User: What is the target, and where does the binder sit?

Expert: The target is peptide deformylase from Hyphomicrobiales, possibly just one domain of it. The binder, a nanobody, sits on a surface of strands and adjoining loops.

User: Here are the sequences, each numbered sequentially, without an antibody numbering scheme.

Target: MELHYLTPQIRTATKNGKAARKVLGEDLARSFHSLIADMRGAMFLGEVPGKPIVQETGGTIWLNYPLGVSAVLEVEPIGAGDVDGNNWPNVHRVKILRILNNGAVLA

Starting binder: QVQLQESGGGLVQAGGSLRLSCAASGSSLRNPLMGWYRQAPGKQREFVAISLGDWIFYAGSVKGRFTISRDNAKNTVYLQMNSLEPEDTAVYYCNVMVFLKQYWGQGTQVTVSA

This is the structural model for those sequences.
């Protein structure tokens, strides 16, 4: 599946294991890259293992994927048309937004 | 835009309890990430508790004593604070995270006397 990135910081953490471990620590970096590998290998977002929390405001949908005890990955599903709470599993592109730990942005 | 209204702070003796409330209004919100932070005089603002759907996380210093809960119909988050200690004295801030933006309340003072 095609990945896009919100910031250079999240792109670097996604693509570079050493950079990710520096920002996230060993365990969180491993969980993050495992999820990224699943996203890259999946045809559609709904095939990615996990139960993301779906969020919505003003017609914008984004997802939070658990990354262990207190962290989540924020992801925006990207479709050819409007994306909602029912059709987000069918997208084949995502934008990697940010990693939060205890509500604080790490990357 | 989102507006936050906090209430429930006050003065309480050590060992006592308080319940803070924070109502979010403005935008239509589904499963917003909501939480509580606190700032003691001369210290940095620190994380207390956060709620995201069924995911709840606490700072180690409050775990077992504080309970976060929410009423999604009212877009309101609560912080039940039990077994309060003088070290819990701070201004408590409500926080909401909505698609890359953070919104903060004005803060409510909690003072725990020995």
């Amino acid at each position: 599946m095609e990945l896009h990135y919100l910031t250079p910081q999240i792109r670097t953490a996604t693509k570079n294991g050493k950079a990710a471990r520096k920002v996230l620590g060993e365990d969180l970096a491993r969980s993050f890259h495992s999820l990224i590998a699943d996203m890259r290998g999946a045809m559609f977002l709904g095939e990615v293992p996990g139960k993301p929390i779906v969020q919505e405001t003003g017609g914008t949908i984004w997802l939070n994927y658990p990354l262990g005890v207190s962290a989540v990955l924020e992801v925006e599903p990207i479709g050819a048309g409007d994306v909602d709470g029912n059709n987000w599993p069918n997208v084949h592109r995502v934008k990697i937004l940010r990693i939060l730990n205890n509500g604080a942005v790490l990357a | 835009q989102v507006q936050l209204q906090e209430s429930g702070g006050g003065l309480v003796q050590a060992g006592g309890s308080l319940r803070l409330s924070c109502a979010a209004s403005g935008s239509s919100l589904r499963n917003p990430l909501m939480g509580w932070y606190r700032q003691a005089p001369g210290k940095q603002r620190e994380f207390v508790a956060i709620s995201l759907g069924d995911w709840i996380f606490y700072a180690g210093s409050v775990k077992g004593r504080f309970t976060i809960s929410r009423d999604n119909a009212k877009n309101t988050v609560y912080l039940q604070m039990n077994s309060l200690e003088p070290e819990d004295t701070a201004v408590y801030y409500c926080n909401v995270m909505v698609f890359l933006k953070q919104y903060w309340g004005q803060g409510t003072q909690v003072t725990v006397s020995a």

How do we judge mutations?

Expert: Each round is compared with the reference, the best design so far. All structures and outcomes are computed, with no experiment behind them.

User: Is the binder worse after p.Met97Arg in CDR3?

Expert: No, it is predicted to bind better and becomes the reference. Methionine only grazes the target, whereas arginine hydrogen-bonds to the target's Gly103 backbone. That bond apparently outweighs the like charge of nearby target Arg98.

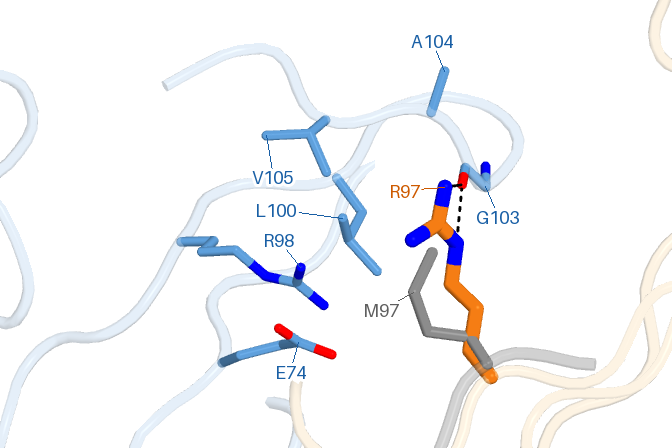
p.Met97Arg near Arg98 and Gly103, with the old side chain gray, the new orange and target residues blue. In every panel, a dashed line is a polar contact in that particular model; the text goes by what most predictions agree on, which may be fewer bonds.

User: Does binding survive p.Leu52Ile in CDR2 intact?

Expert: Yes, intact in the prediction, but the reference stays. Isoleucine keeps target Ile53 and exchanges Gln55 and Asn64 for Val72, seemingly an even trade.

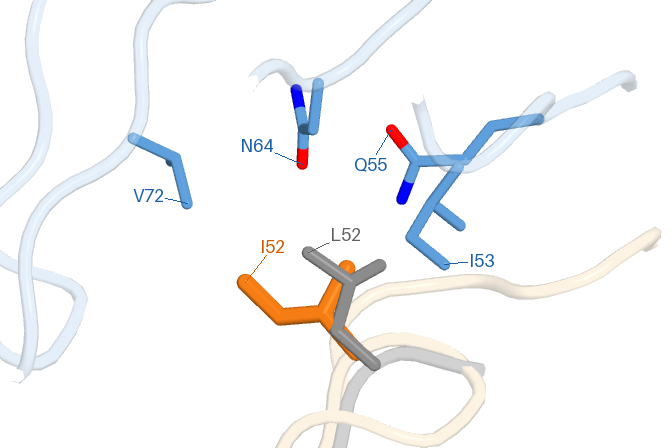
p.Leu52Ile with target Ile53, Gln55, Asn64 and Val72.

User: Is the CDR1 variant p.Leu33Trp stronger or weaker?

Expert: Neither; it is modelled on par and is not kept. Leucine has little contact, while tryptophan reaches target Val72 and Gly103. Binder Phe57 loses target Asn102, however, perhaps offsetting the gain.

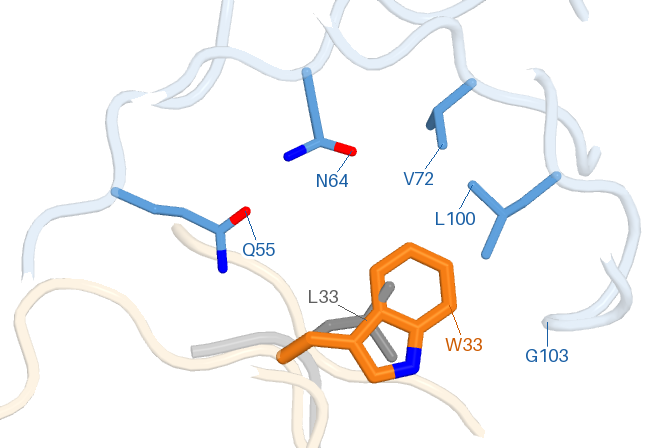
p.Leu33Trp with target Val72 and Gly103.

User: Should p.Trp55Gln in CDR2 with p.Phe99Leu in CDR3 be avoided?

Expert: Yes, predicted binding drops sharply. In the reference, Trp55 rests on target Ser70 and Val72, and Phe99 on Thr60, Trp62, Glu76 and Leu97. Without both rings the binder cannot be placed reliably, and neither mutation can be singled out.

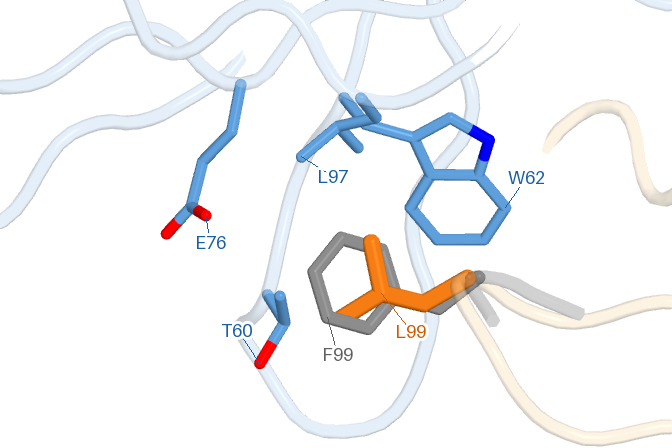
p.Phe99Leu with target Thr60, Trp62 and Glu76.

User: Does binding rise after p.Ser27Tyr in CDR1 with p.Phe99Gln?

Expert: No, it is expected to fall steeply, leaving no trustworthy binding position. Ser27 only brushes target Thr57, so losing Phe99's broad packing is the likelier cause, though the pair is not separated.

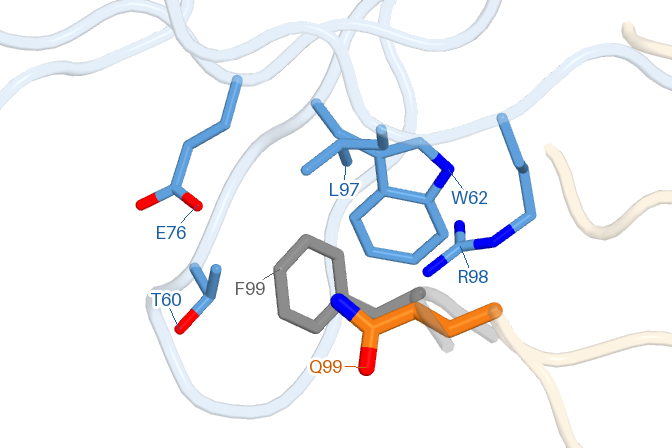
p.Phe99Gln with target Thr60, Trp62 and Glu76.

User: Would swapping the reference for the CDR1 variant p.Arg30Gly improve our hit?

Expert: No, it is a large predicted setback. Arg30 lies against target Val54 and Glu56, with a backbone-to-backbone hydrogen bond to the latter. Glycine loses these, and binder Asn31 loses its bond to Val54. Added flexibility may loosen the loop.

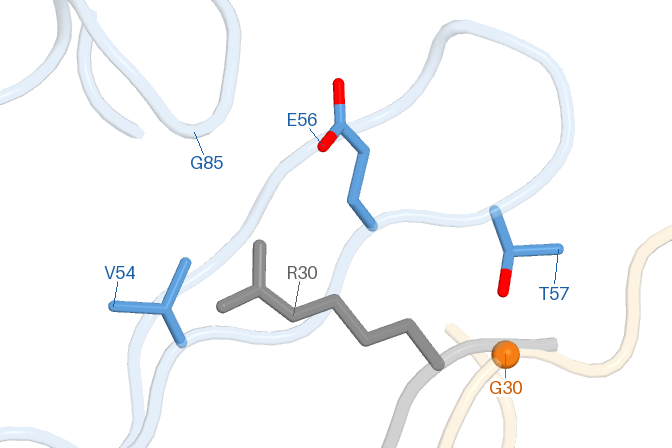
p.Arg30Gly with target Val54, Glu56 and Thr57.

User: Is the binder worse after p.Leu33Met with p.Gln102Glu in CDR3?

Expert: No, predicted binding improves, and both carry forward. Methionine settles against target Leu100, which leucine hardly reaches. Binder position 102 has no lasting contact either way, while framework Tyr37 and Phe47 now engage target Gly103. The credit belongs to the pair.

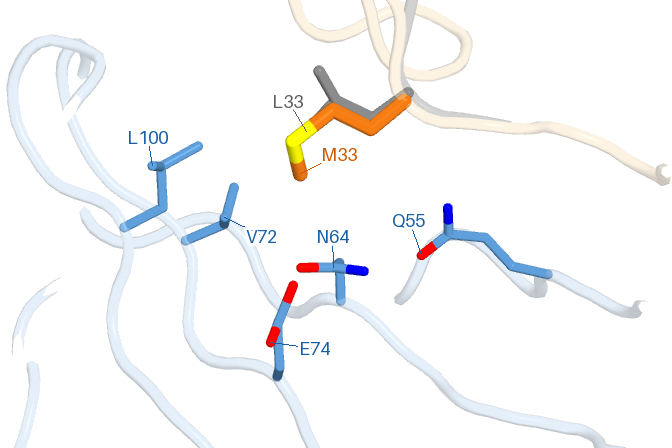
p.Leu33Met with target Gln55 and Leu100.

User: Does binding survive p.Arg97Phe intact?

Expert: No, it weakens greatly in the model. The ring leans on target Gly103 but cannot hydrogen-bond to its backbone as arginine does, which probably matters. Packing against target Leu100 also goes.

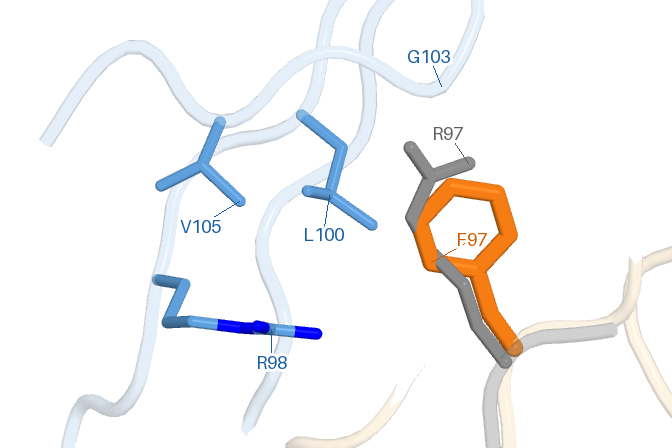
p.Arg97Phe with target Leu100 and Gly103.

User: Is p.Leu29Ala in CDR1 with p.Phe99Ile stronger or weaker?

Expert: Much weaker, by prediction. Position 29 scarcely meets the target either way. Isoleucine keeps target Trp62 and adds Thr57 but loses Thr60 and Glu76, so the missing ring is a plausible cause, though not an isolated one.

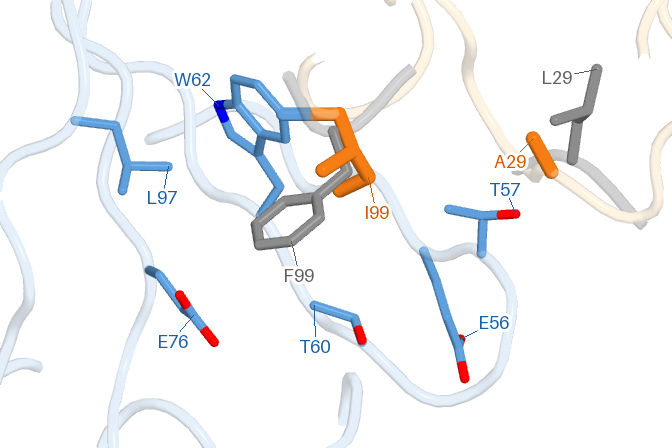
p.Leu29Ala and p.Phe99Ile with target Thr57, Thr60, Trp62 and Glu76.

User: Should p.Leu29Val be avoided?

Expert: Not necessarily; it is computed to be neutral, and the reference stays. Valine sits more snugly on target Thr57, but binder Met33 and Phe47 lose contacts, perhaps cancelling the benefit.

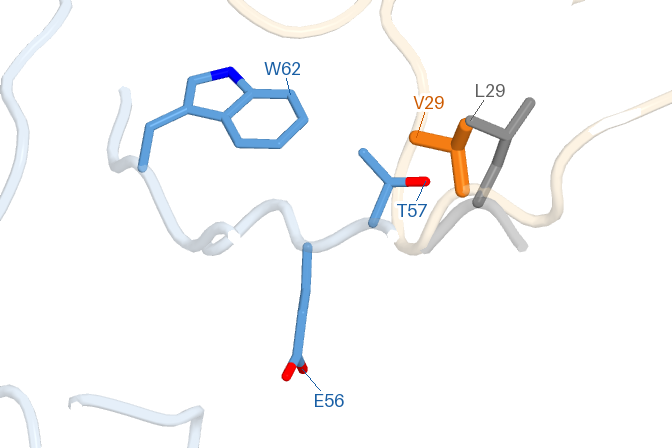
p.Leu29Val with target Glu56 and Thr57.

User: Does binding rise after p.Trp55Phe with p.Phe99Leu?

Expert: No, predicted binding falls. Trp55 covers target Pro66, Ser70, Ala71 and Val72, while Phe55 keeps only Pro66. Leu99 holds target Trp62 and makes a backbone bond to Arg98, but gives up Thr60 and Glu76.

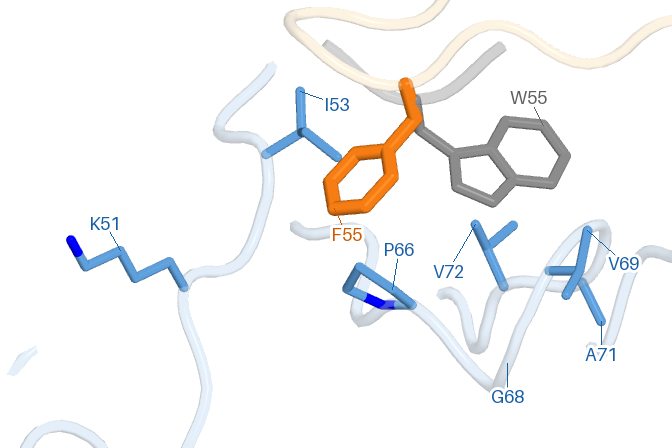
p.Trp55Phe with target Pro66, Ala71 and Val72.

User: Would swapping the reference for p.Trp55Phe alone improve our hit?

Expert: No, it is a lateral change in the model and is not adopted. Here phenylalanine covers target Pro66, Val69, Ala71 and Val72, so a smaller ring seems sufficient. This points to p.Phe99Leu, alone or in combination, as the previous round's liability.

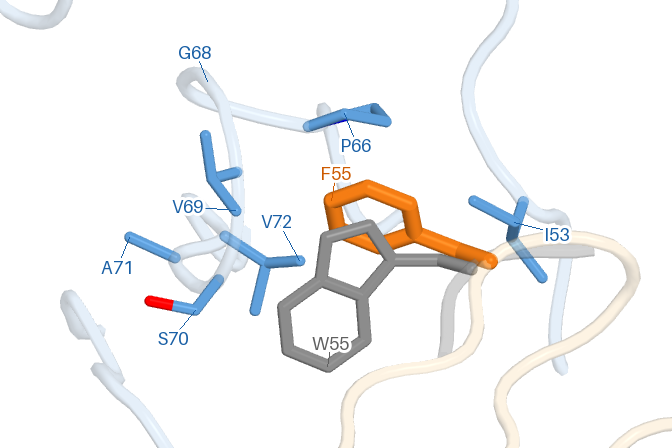
p.Trp55Phe with target Pro66, Val69, Ala71 and Val72.

User: Is the binder worse after p.Leu100Gln in CDR3?

Expert: Yes, it is predicted to bind far worse. The binder's leucine nestles against target Leu6, Leu97 and Arg98. Polar glutamine makes only glancing contact, suggesting that this largely greasy patch needs a hydrophobic partner.

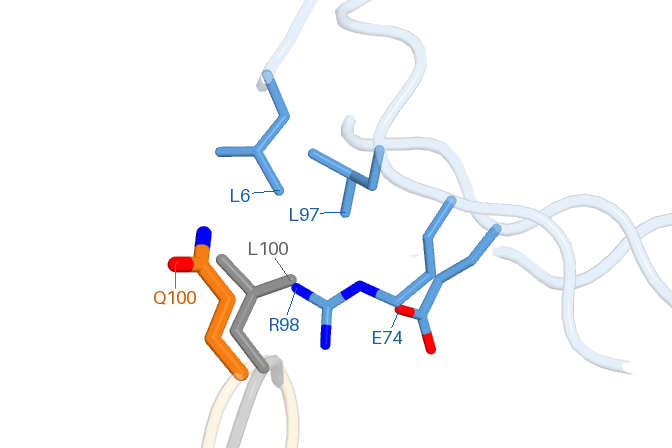
p.Leu100Gln with target Leu6, Leu97 and Arg98.

User: Does binding survive p.Arg97Gln intact?

Expert: Yes, predicted binding holds, though arginine stays. Glutamine loses packing on target Leu100 but keeps the Gly103 backbone bond and adds one to Arg98. Since methionine and phenylalanine lack the Gly103 bond and fare worse than arginine, hydrogen bonding seems to matter more than charge.

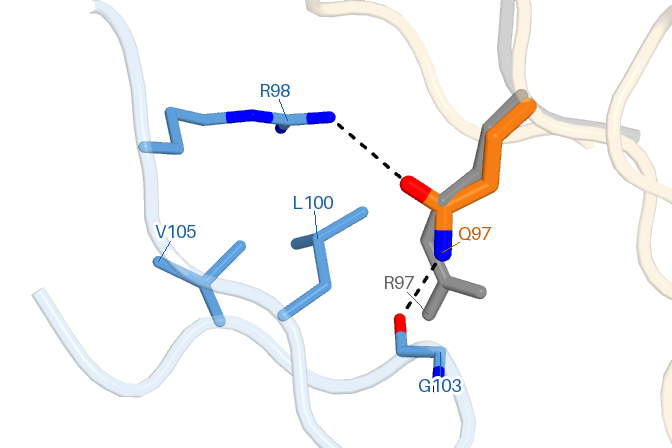
p.Arg97Gln with target Arg98 and Gly103.

User: Is the CDR2 variant p.Phe57Thr stronger or weaker?

Expert: Stronger in the prediction, and it becomes the reference. Phenylalanine lies against target Val69, Ser70 and Asn102. Threonine instead hydrogen-bonds to the Val69 backbone and to Asn102, and binder Ile50 gains contact with Asn102. These polar loop groups appear to suit a small hydroxyl side chain.

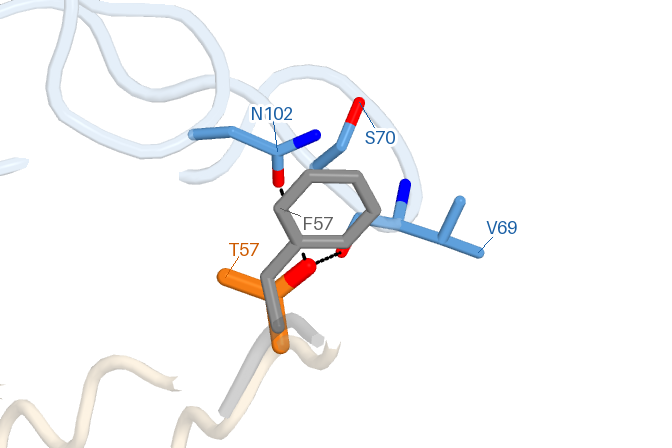
p.Phe57Thr with target Val69, Ser70 and Asn102.

User: Should p.Phe99Tyr be avoided?

Expert: Not necessarily; it is modelled as neutral, so phenylalanine stays. Tyrosine preserves the packing on target Thr60, Trp62 and Glu76 and adds a hydrogen bond to Glu76. The contacts do not explain why that brings no gain.

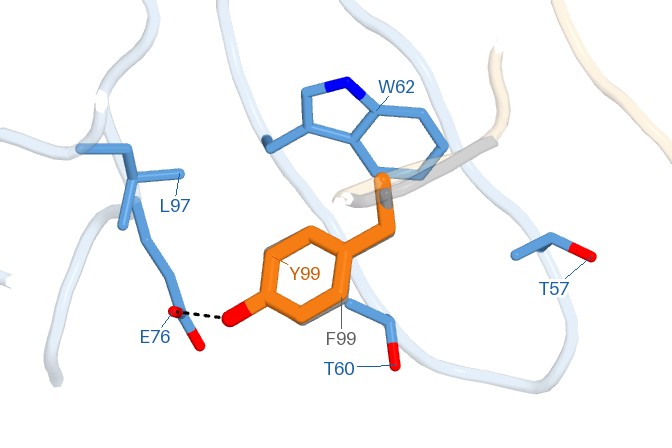
p.Phe99Tyr with target Thr60, Trp62 and Glu76.

User: Which design is best overall?

Expert: The one carrying p.Leu33Met, p.Phe57Thr, p.Met97Arg and p.Gln102Glu. It is predicted to bind far better than the start, with a confidently modelled interface.

Final binder: QVQLQESGGGLVQAGGSLRLSCAASGSSLRNPMMGWYRQAPGKQREFVAISLGDWITYAGSVKGRFTISRDNAKNTVYLQMNSLEPEDTAVYYCNVRVFLKEYWGQGTQVTVSA

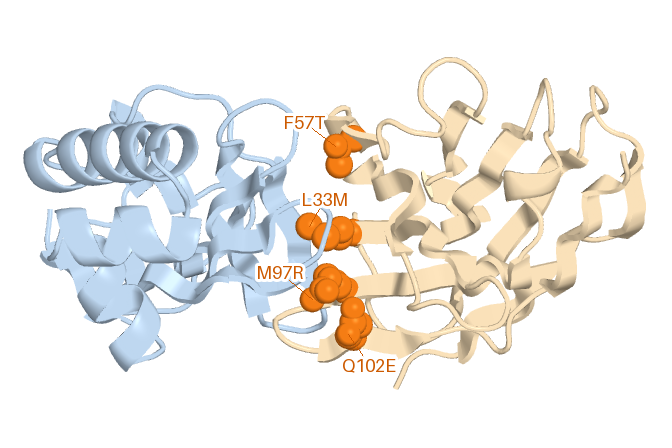
The final complex, with the target pale blue, the binder pale orange and side chains that differ from the start as orange spheres.

User: What does this target want from a binder?

Expert: In CDR3, the predictions favor a hydrogen-bond donor at 97, arginine or glutamine, for the target's Gly103 backbone. They favor phenylalanine or tyrosine at 99 against target Trp62, and leucine at 100 against target Leu6 and Leu97.

In CDR2, they favor leucine or isoleucine at 52, an aromatic ring at 55 over target Pro66 and Val72, and threonine at 57 for target Val69 and Asn102. In CDR1, they favor keeping Arg30 and Asn31 bonded along the target strand from Val54 to Glu56. Binder Met33 and Glu102 are supported only together.

They argue against glycine at binder position 30, phenylalanine at 97 and glutamine at 100. Non-aromatic residues at 99 also look risky, although each appears only alongside another mutation.